The target is dihydrodipicolinate reductase from an unclassified Rhodospirillaceae bacterium.

Target sequence (possibly a single domain): MRTVVPILIYLVLSFSAQASSEFLTSKEIKNRVAAGPLMIKSSADYEFPVELTILANGSLEGVSANGYYDVGRWWIKGDLLCHKWDSWFDGFRKCYGVAVKTDALELEKPTSLNFTKGKTRLK

Starting binder sequence: QQPFSERVIEELYRLMARARRLRAERAGGGGDREAERAIKRQMQRVLRGMSSEARAYMFRQALERLSQQ

The predicted pose of the binder on its target:
């Protein structure tokens, strides 16, 4: 009696392709922001969801879901997007991976499994 | 005559554009942090009395408009 062995093979191939596209590299972030202001969503560490816009000149702007606005600076460290707001988080520096989601880019806390080259330490 | 929401979005857009210019000057070694703070105060005045949802909507529309340039 034969069972469905080919299905497992297709699932393995699909899983491998998804893993390779989970996070943007530094080059991909730079290329996207060079084409114009880049919008990224975040709820990592934020009390409310935030929509960030980063600019090629290192500027950062953001709007929270509860109706606040702030500005700041961003930069790349390894494959992480680091930022510092004028007000939010008391101006502490924070660094995140930029994850590719179905309909958005999102900030996510880095893990060792997702970043093989980065040597960034969160503060 | 423009609707009220459009006047608010347009004013926020202009304030954000001015803030972007001031931030660019600050990165070059110049800058006027008091002017930037004054812009933020004016944004608060423009949005006075609005709900959190309305404020978020107005900010998002202004920022999207500015980012499409």
């Amino acid at each position: 009696m034969r069972t469905v062995v080919p299905i497992l093979i297709y699932l393995v191939l699909s899983f491998s392709a998804q893993a390779s596209s989970e996070f943007l590299t530094s080059k991909e972030i730079k290329n996207r922001v060079a084409a114009g202001p880049l919008m990224i969503k975040s709820s990592a560490d934020y009390e409310f969801p935030v929509e960030l816009t980063i600019l090629a000149n290192g500027s950062l702007e953001g709007v929270s879901a509860n109706g606040y606005y702030d500005v700041g600076r961003w930069w790349i460290k390894g494959d992480l997007l680091c930022h510092k707001w004028d007000s939010w988080f008391d101006g502490f520096r924070k660094c995140y991976g930029v994850a590719v989601k179905t309909d958005a880019l999102e900030l996510e806390k880095p893990t060792s499994l997702n970043f093989t080259k980065g040597k960034t330490r969160l503060k | 005559q423009q609707p009220f929401s459009e006047r608010v979005i347009e004013e926020l857009y202009r304030l954000m554009a001015r803030a972007r210019r001031l931030r660019a000057e600050r990165a070059g070694g110049g800058g006027d942090r008091e002017a930037e703070r004054a812009i933020k105060r004016q944004m608060q005045r423009v949005l006075r009395g609005m709900s959190s949802e309305a404020r978020a909507y107005m900010f998002r529309q202004a920022l999207e408009r500015l980012s499409q340039q």

All structures and binding outcomes described here come from computational prediction, and none has been measured.

## Round 1: M16R

The binder mutation M16R is computed to be strongly unfavorable. In the parent sequence, M16 of helix 1 rests against target Y69, whereas the variant cannot be placed on the target with confidence. A plausible reading is that the tyrosine ring is better served by a neutral, hydrophobic neighbor than by a charged group that is costly to shield from water.

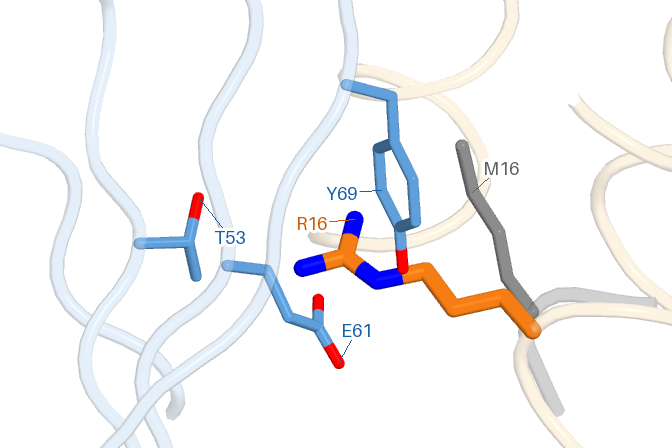
M16R is overlaid on the parent pose near target T53, E61 and Y69, with the old side chain in gray, the new one in orange and target residues in blue. Each close-up shows one of several predicted models, with close polar atoms joined by dashes; the discussion ignores those that don't recur across predictions.

## Round 2: M43L and S67Q

Together, M43L and S67Q are expected to hurt binding severely. Binder M43, in helix 2, also lies against target Y69, while binder S67, in helix 3, only grazes target T53. The variant has no reliable docked arrangement. Leucine is hydrophobic but branched and may fit the ring less well than methionine, although the loss cannot be assigned to either mutation.

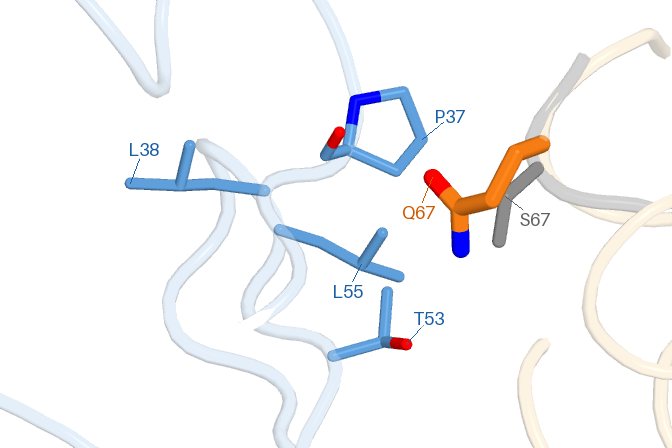
S67Q is superimposed on the parent pose beside target P37, L38, T53 and L55.

## Round 3: M43V and A56M

The combination of M43V and A56M is computed to be highly unfavorable. The parent sets binder M43 against target Y69 and binder A56, in helix 3, against the target loop residue A65. No dependable binding mode emerges for the variant. Valine could be too short to reach the tyrosine, methionine could be too large beside the loop, or both.

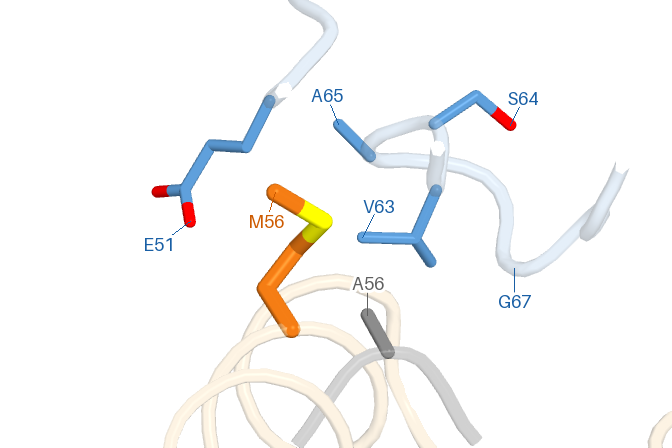
A56M is shown with target E51, V63, S64, A65 and G67.

## Round 4: A24L and S52D

Introducing A24L with S52D is expected to hurt. Binder A24, in helix 1, skims target N57, and leucine adds only a marginal contact with target L55. In helix 3, binder S52 sits against target N66, but aspartate merely brushes target N66, G67 and Y68. Binder R20 also stops packing against target E61. The pair appears to trade close contacts for glancing ones, and the parent sequence stays.

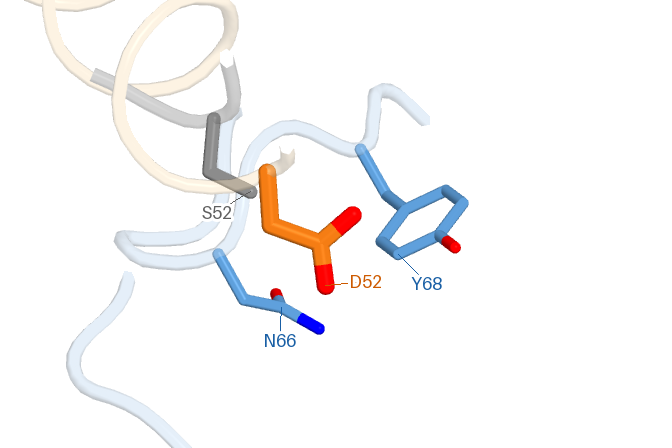
S52D appears next to target N66 and Y68.

## Round 5: R20K and K40A

A large unfavorable effect is computed for R20K with K40A. In the parent, binder R20 of helix 1 lies along target L55 and E61 and forms a salt bridge with the glutamate. Binder K40 of helix 2 forms a salt bridge with target D70. The variant's position on the target is uncertain. Alanine cannot pair with D70, and lysine keeps the charge of arginine but lacks its reach and broad hydrogen-bonding head, so either change could contribute.

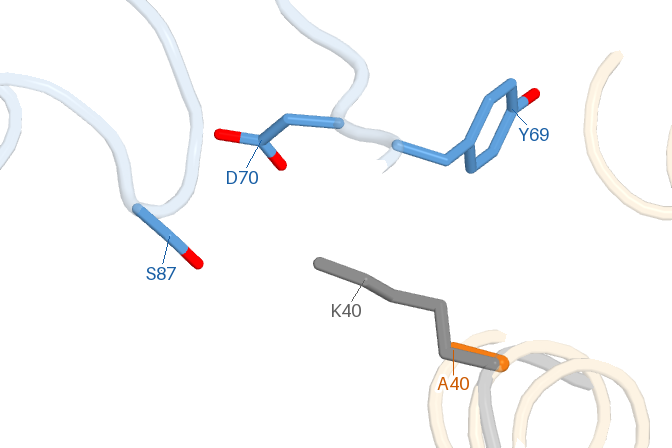
K40A is laid over the parent pose with target Y69, D70 and S87.

## Round 6: M43W

On its own, M43W is expected to hurt considerably. Tryptophan retains methionine's contact with target Y69, reaches target V63 and forms a hydrogen bond to the backbone of target G67. However, the binder shifts. Its K40 comes to rest on target Y69, while its M16 leaves that ring and its R20 no longer packs against target L55 or E61. The bulky indole seems to gain local contacts at the expense of helix 1.

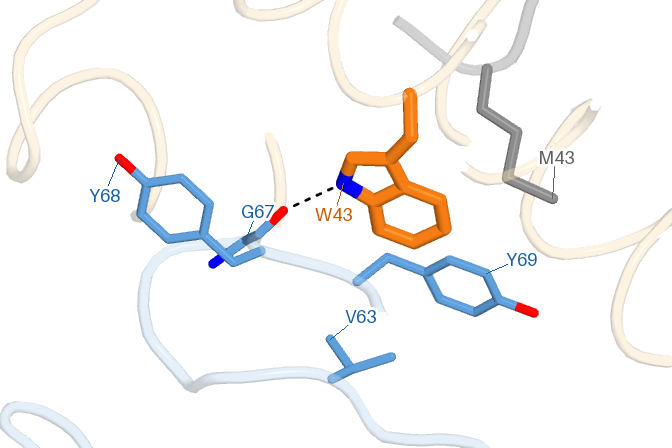
M43W is drawn with target V63, G67, Y68 and Y69.

## Round 7: R20E

The charge reversal R20E is computed to be strongly unfavorable. The binder loses both the salt bridge to target E61 and the packing against target L55 and E61. In their place, a negative side chain sits near the target's glutamate. Exchanging attraction for repulsion is the likely cause, and the binder keeps R20.

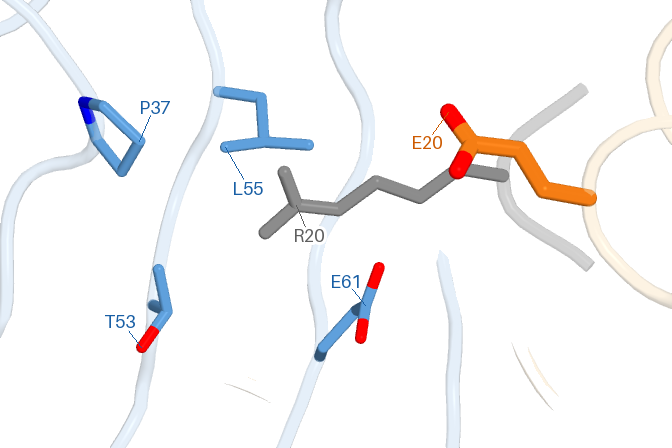
R20E is shown among target P37, T53, L55 and E61.

## Round 8: R23D and F59V

Pairing R23D with F59V is expected to hurt badly. Binder R23, in helix 1, leans on target V71, and binder F59, in helix 3, covers target V63, G67, Y68 and Y69. The mutant finds no well-defined placement. Both replacements are much shorter and less suited to a helix, so either could give up nonpolar contact, and their effects cannot be separated.

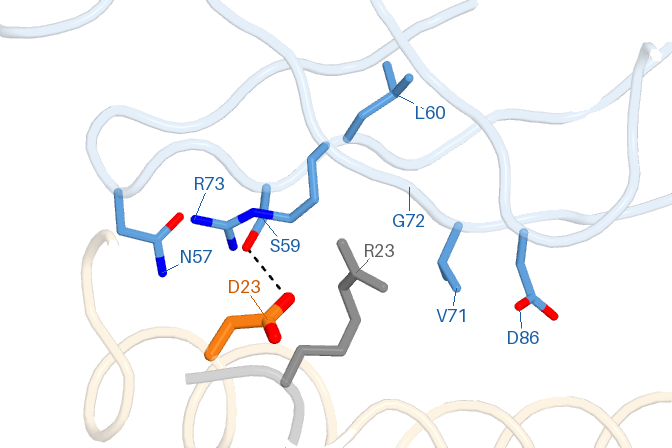
R23D is displayed with target N57, S59, L60, V71, G72, R73 and D86.

## Round 9: M43I and R55K

The double mutation M43I and R55K is computed to be unfavorable. Isoleucine still meets target Y69. In helix 3, lysine stays against target G67 but lacks the hydrogen bond that binder R55 makes to that residue's backbone. Packing between binder R20 and target E61 is lost too. These losses may account for the decline, though they do not show which mutation is responsible.

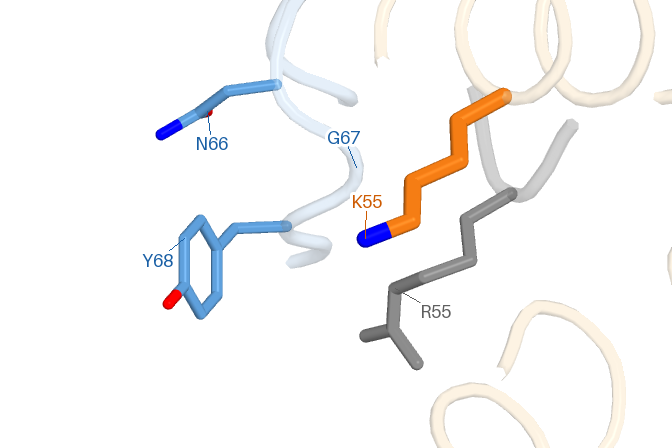
R55K is pictured beside target N66, G67 and Y68.

## Round 10: M43I

Taken alone, M43I is expected to hurt substantially. Where binder M43 lay against target Y69, the variant yields no trustworthy complex. The contacts do not explain why it fares worse than when combined with R55K. Every variant at position 43 has fallen short of the parent, which suggests that a flexible, unbranched side chain suits this site. The starting sequence remains the parent.

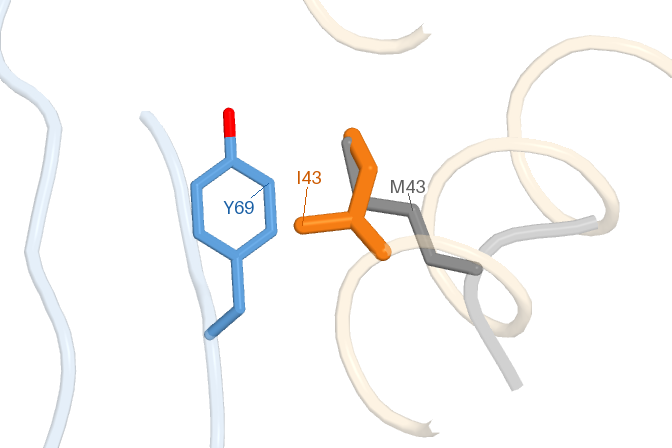
M43I is shown with target Y69.

## Round 11: S67R

The mutation S67R is computed to be favorable. Serine at this helix 3 position hardly reaches target T53, whereas arginine lies against target M39 and T53 and forms a hydrogen bond with the threonine. Binder R23 gains a hydrogen bond to target S59, although binder R20 loses its packing against target E61. Arginine probably helps by spanning the gap to the target's strands, offering both a nonpolar stem and a polar tip. S67R enters the parent sequence.

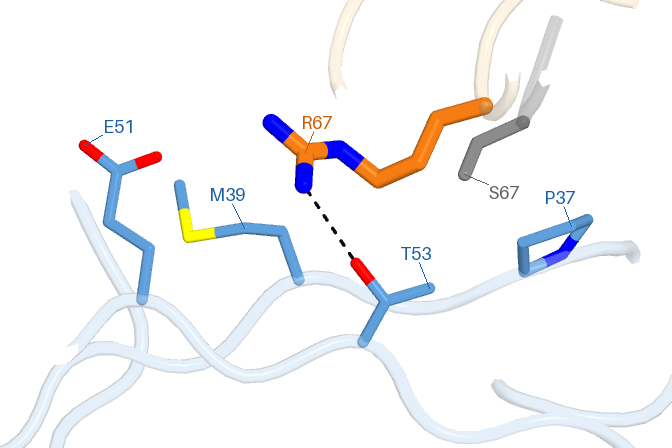
S67R is drawn alongside target P37, M39, E51 and T53.

## Round 12: F59L

Shrinking the binder side chain with F59L is expected to help. Leucine contacts target V63, G67, Y68 and Y69, just as phenylalanine does, so the contacts do not explain the gain. An aromatic ring is evidently not required, and a more compact hydrophobic group may settle more easily onto this patch. F59L is carried forward with S67R.

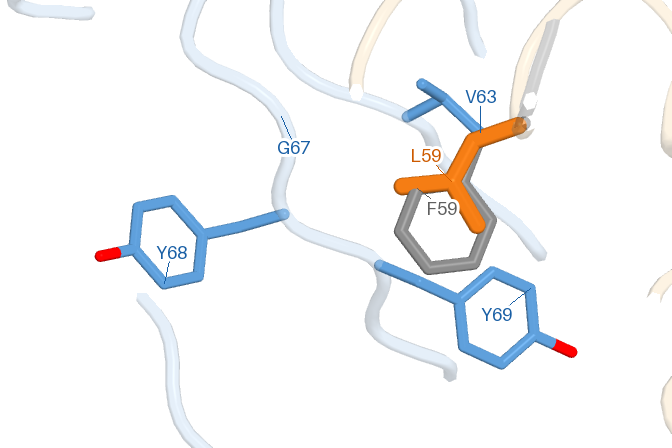
F59L appears with target V63, G67, Y68 and Y69.

## Round 13: L12T and R20Y

Combining L12T and R20Y is computed to be very unfavorable. Binder position 12, in helix 1, has no persistent target contact as either residue. Tyrosine at binder position 20 keeps the contact with target L55 but cannot form the salt bridge to target E61. Binder K40 gains packing against target Y69 and a salt bridge to target D86, while binder R23 approaches the like-charged target R73. The lost bridge is a likely cost, although L12T could also disturb the binder's fold.

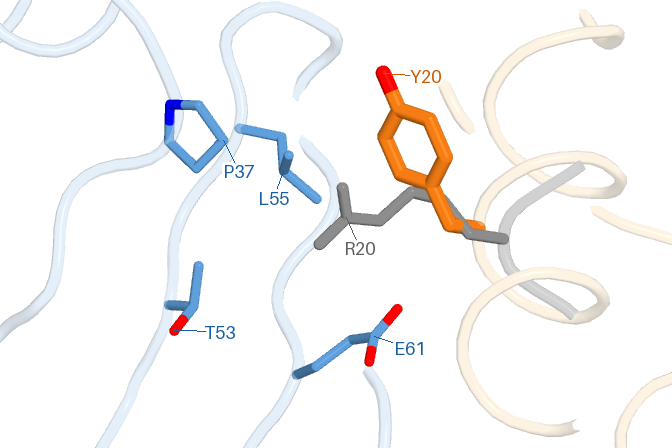
R20Y is shown near target P37, T53, L55 and E61.

## Round 14: R20Y

Without L12T, R20Y is still expected to hurt severely. Tyrosine again contacts target L55 and forfeits the salt bridge to target E61. Binder L63 gains contact with target T53 and binder R67 pairs with target E51, but binder R23 loses its packing against target V71 and binder R60 against target E51. R20Y is thus sufficient for a large predicted loss. Together with R20E, this suggests that position 20 needs a positive charge as well as nonpolar contact.

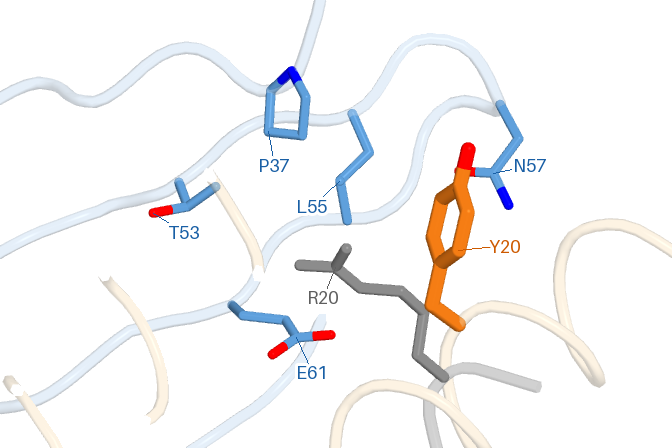
R20Y is displayed with target P37, T53, L55, N57 and E61.

## Round 15: A54E

The mutation A54E is computed to be roughly neutral. Neither alanine nor glutamate at this helix 3 position makes a lasting contact with the target, which fits the lack of effect. Binder R23 comes close to the like-charged target R73 with no evident net penalty. The parent sequence retains A54.

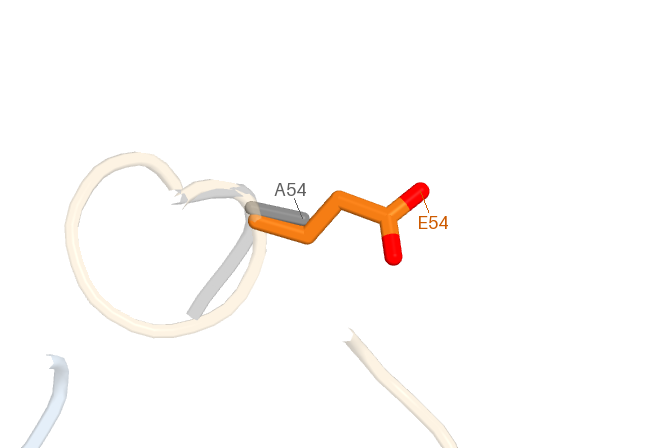
A54E is shown with no target residue near enough to be drawn.

## Round 16: L59M

Making the L59M mutation is expected to hurt a great deal. Methionine keeps leucine's contacts with target V63, G67 and Y69 but loses target Y68, which binder Q44 now touches. Binder R55 also loses both its packing and its backbone hydrogen bond at target G67. Since leucine outperforms both phenylalanine and methionine, shape seems to matter here beyond hydrophobicity. L59 stays in the parent sequence.

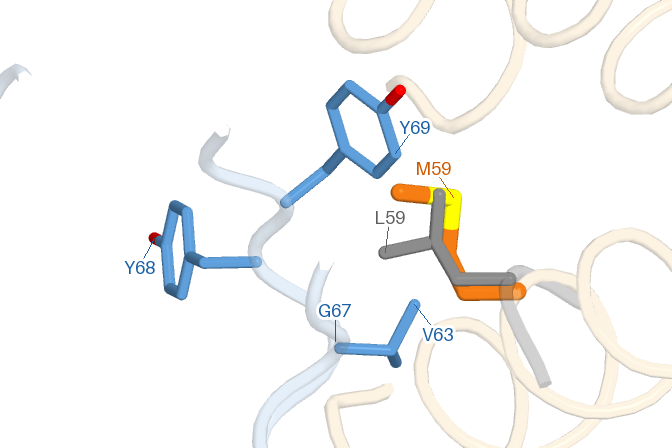
L59M is pictured with target V63, G67, Y68 and Y69.

## Round 17: E36I and Q61E

Jointly, E36I and Q61E are computed to be favorable. Binder E36, in helix 2, has no stable target contact, and isoleucine only lightly touches target V71 and D86. Binder position 61, in helix 3, makes no regular contact before or after. Elsewhere, binder R23 gains a hydrogen bond to the backbone of target L60, binder K40 gains one to target S87, and binder Q44 settles against target Y68. Binder R55 loses its hydrogen bond to target G67, and binder L59 its contact with target Y69.

Removing a negative charge near target D86 may help, but neither mutation is tested alone and the benefit could be indirect. Both are retained.

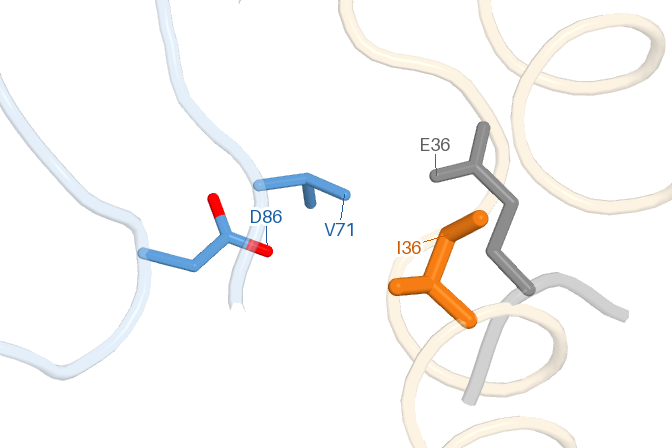
E36I is shown beside target V71 and D86.

## Final design and target preferences

The best design carries E36I, F59L, Q61E and S67R. It is predicted to be far more favorable than the starting binder, with a confidently modelled interface.

Final binder sequence: QQPFSERVIEELYRLMARARRLRAERAGGGGDREAIRAIKRQMQRVLRGMSSEARAYMLREALERLRQQ

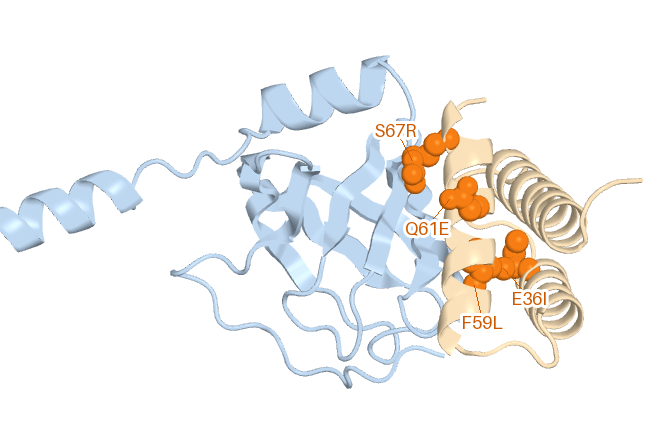
The whole final complex is shown with the target in pale blue, the binder in pale orange and the side chains that differ from the start as orange spheres.

The predictions favor hydrophobic side chains of particular shapes over the target's strand residues V63, G67, Y68 and Y69. Binder M16 and M43 lie against target Y69, and no tested replacement matches either. At binder position 59, leucine is preferred for covering target V63, G67 and Y68. Binder L63 adds contact with target G62 and V63, and binder Q44 with target Y68.

Around this center, the predictions favor long, positively charged side chains. The clearest evidence is for binder R20, which pairs with target E61, and binder R67, which reaches target M39 and T53. Binder K40 engages target Y69, D70 and S87. Binder R23 lies against target V71 and forms hydrogen bonds to target S59 and the backbone of L60 and G72. At the target's loop, binder R55 forms a hydrogen bond to the backbone of N66, while the small binder residues S52 and A56 fit against target N66 and A65. These latter positions, along with K40 and R23, are changed only in pairs, so their individual requirements are less certain.

The modelled results argue against arginine at binder position 16, an acidic or aromatic residue at 20, a bulky or β-branched residue at 43, and methionine at 59. They also discourage mutations that add local contacts while displacing the rest of the interface.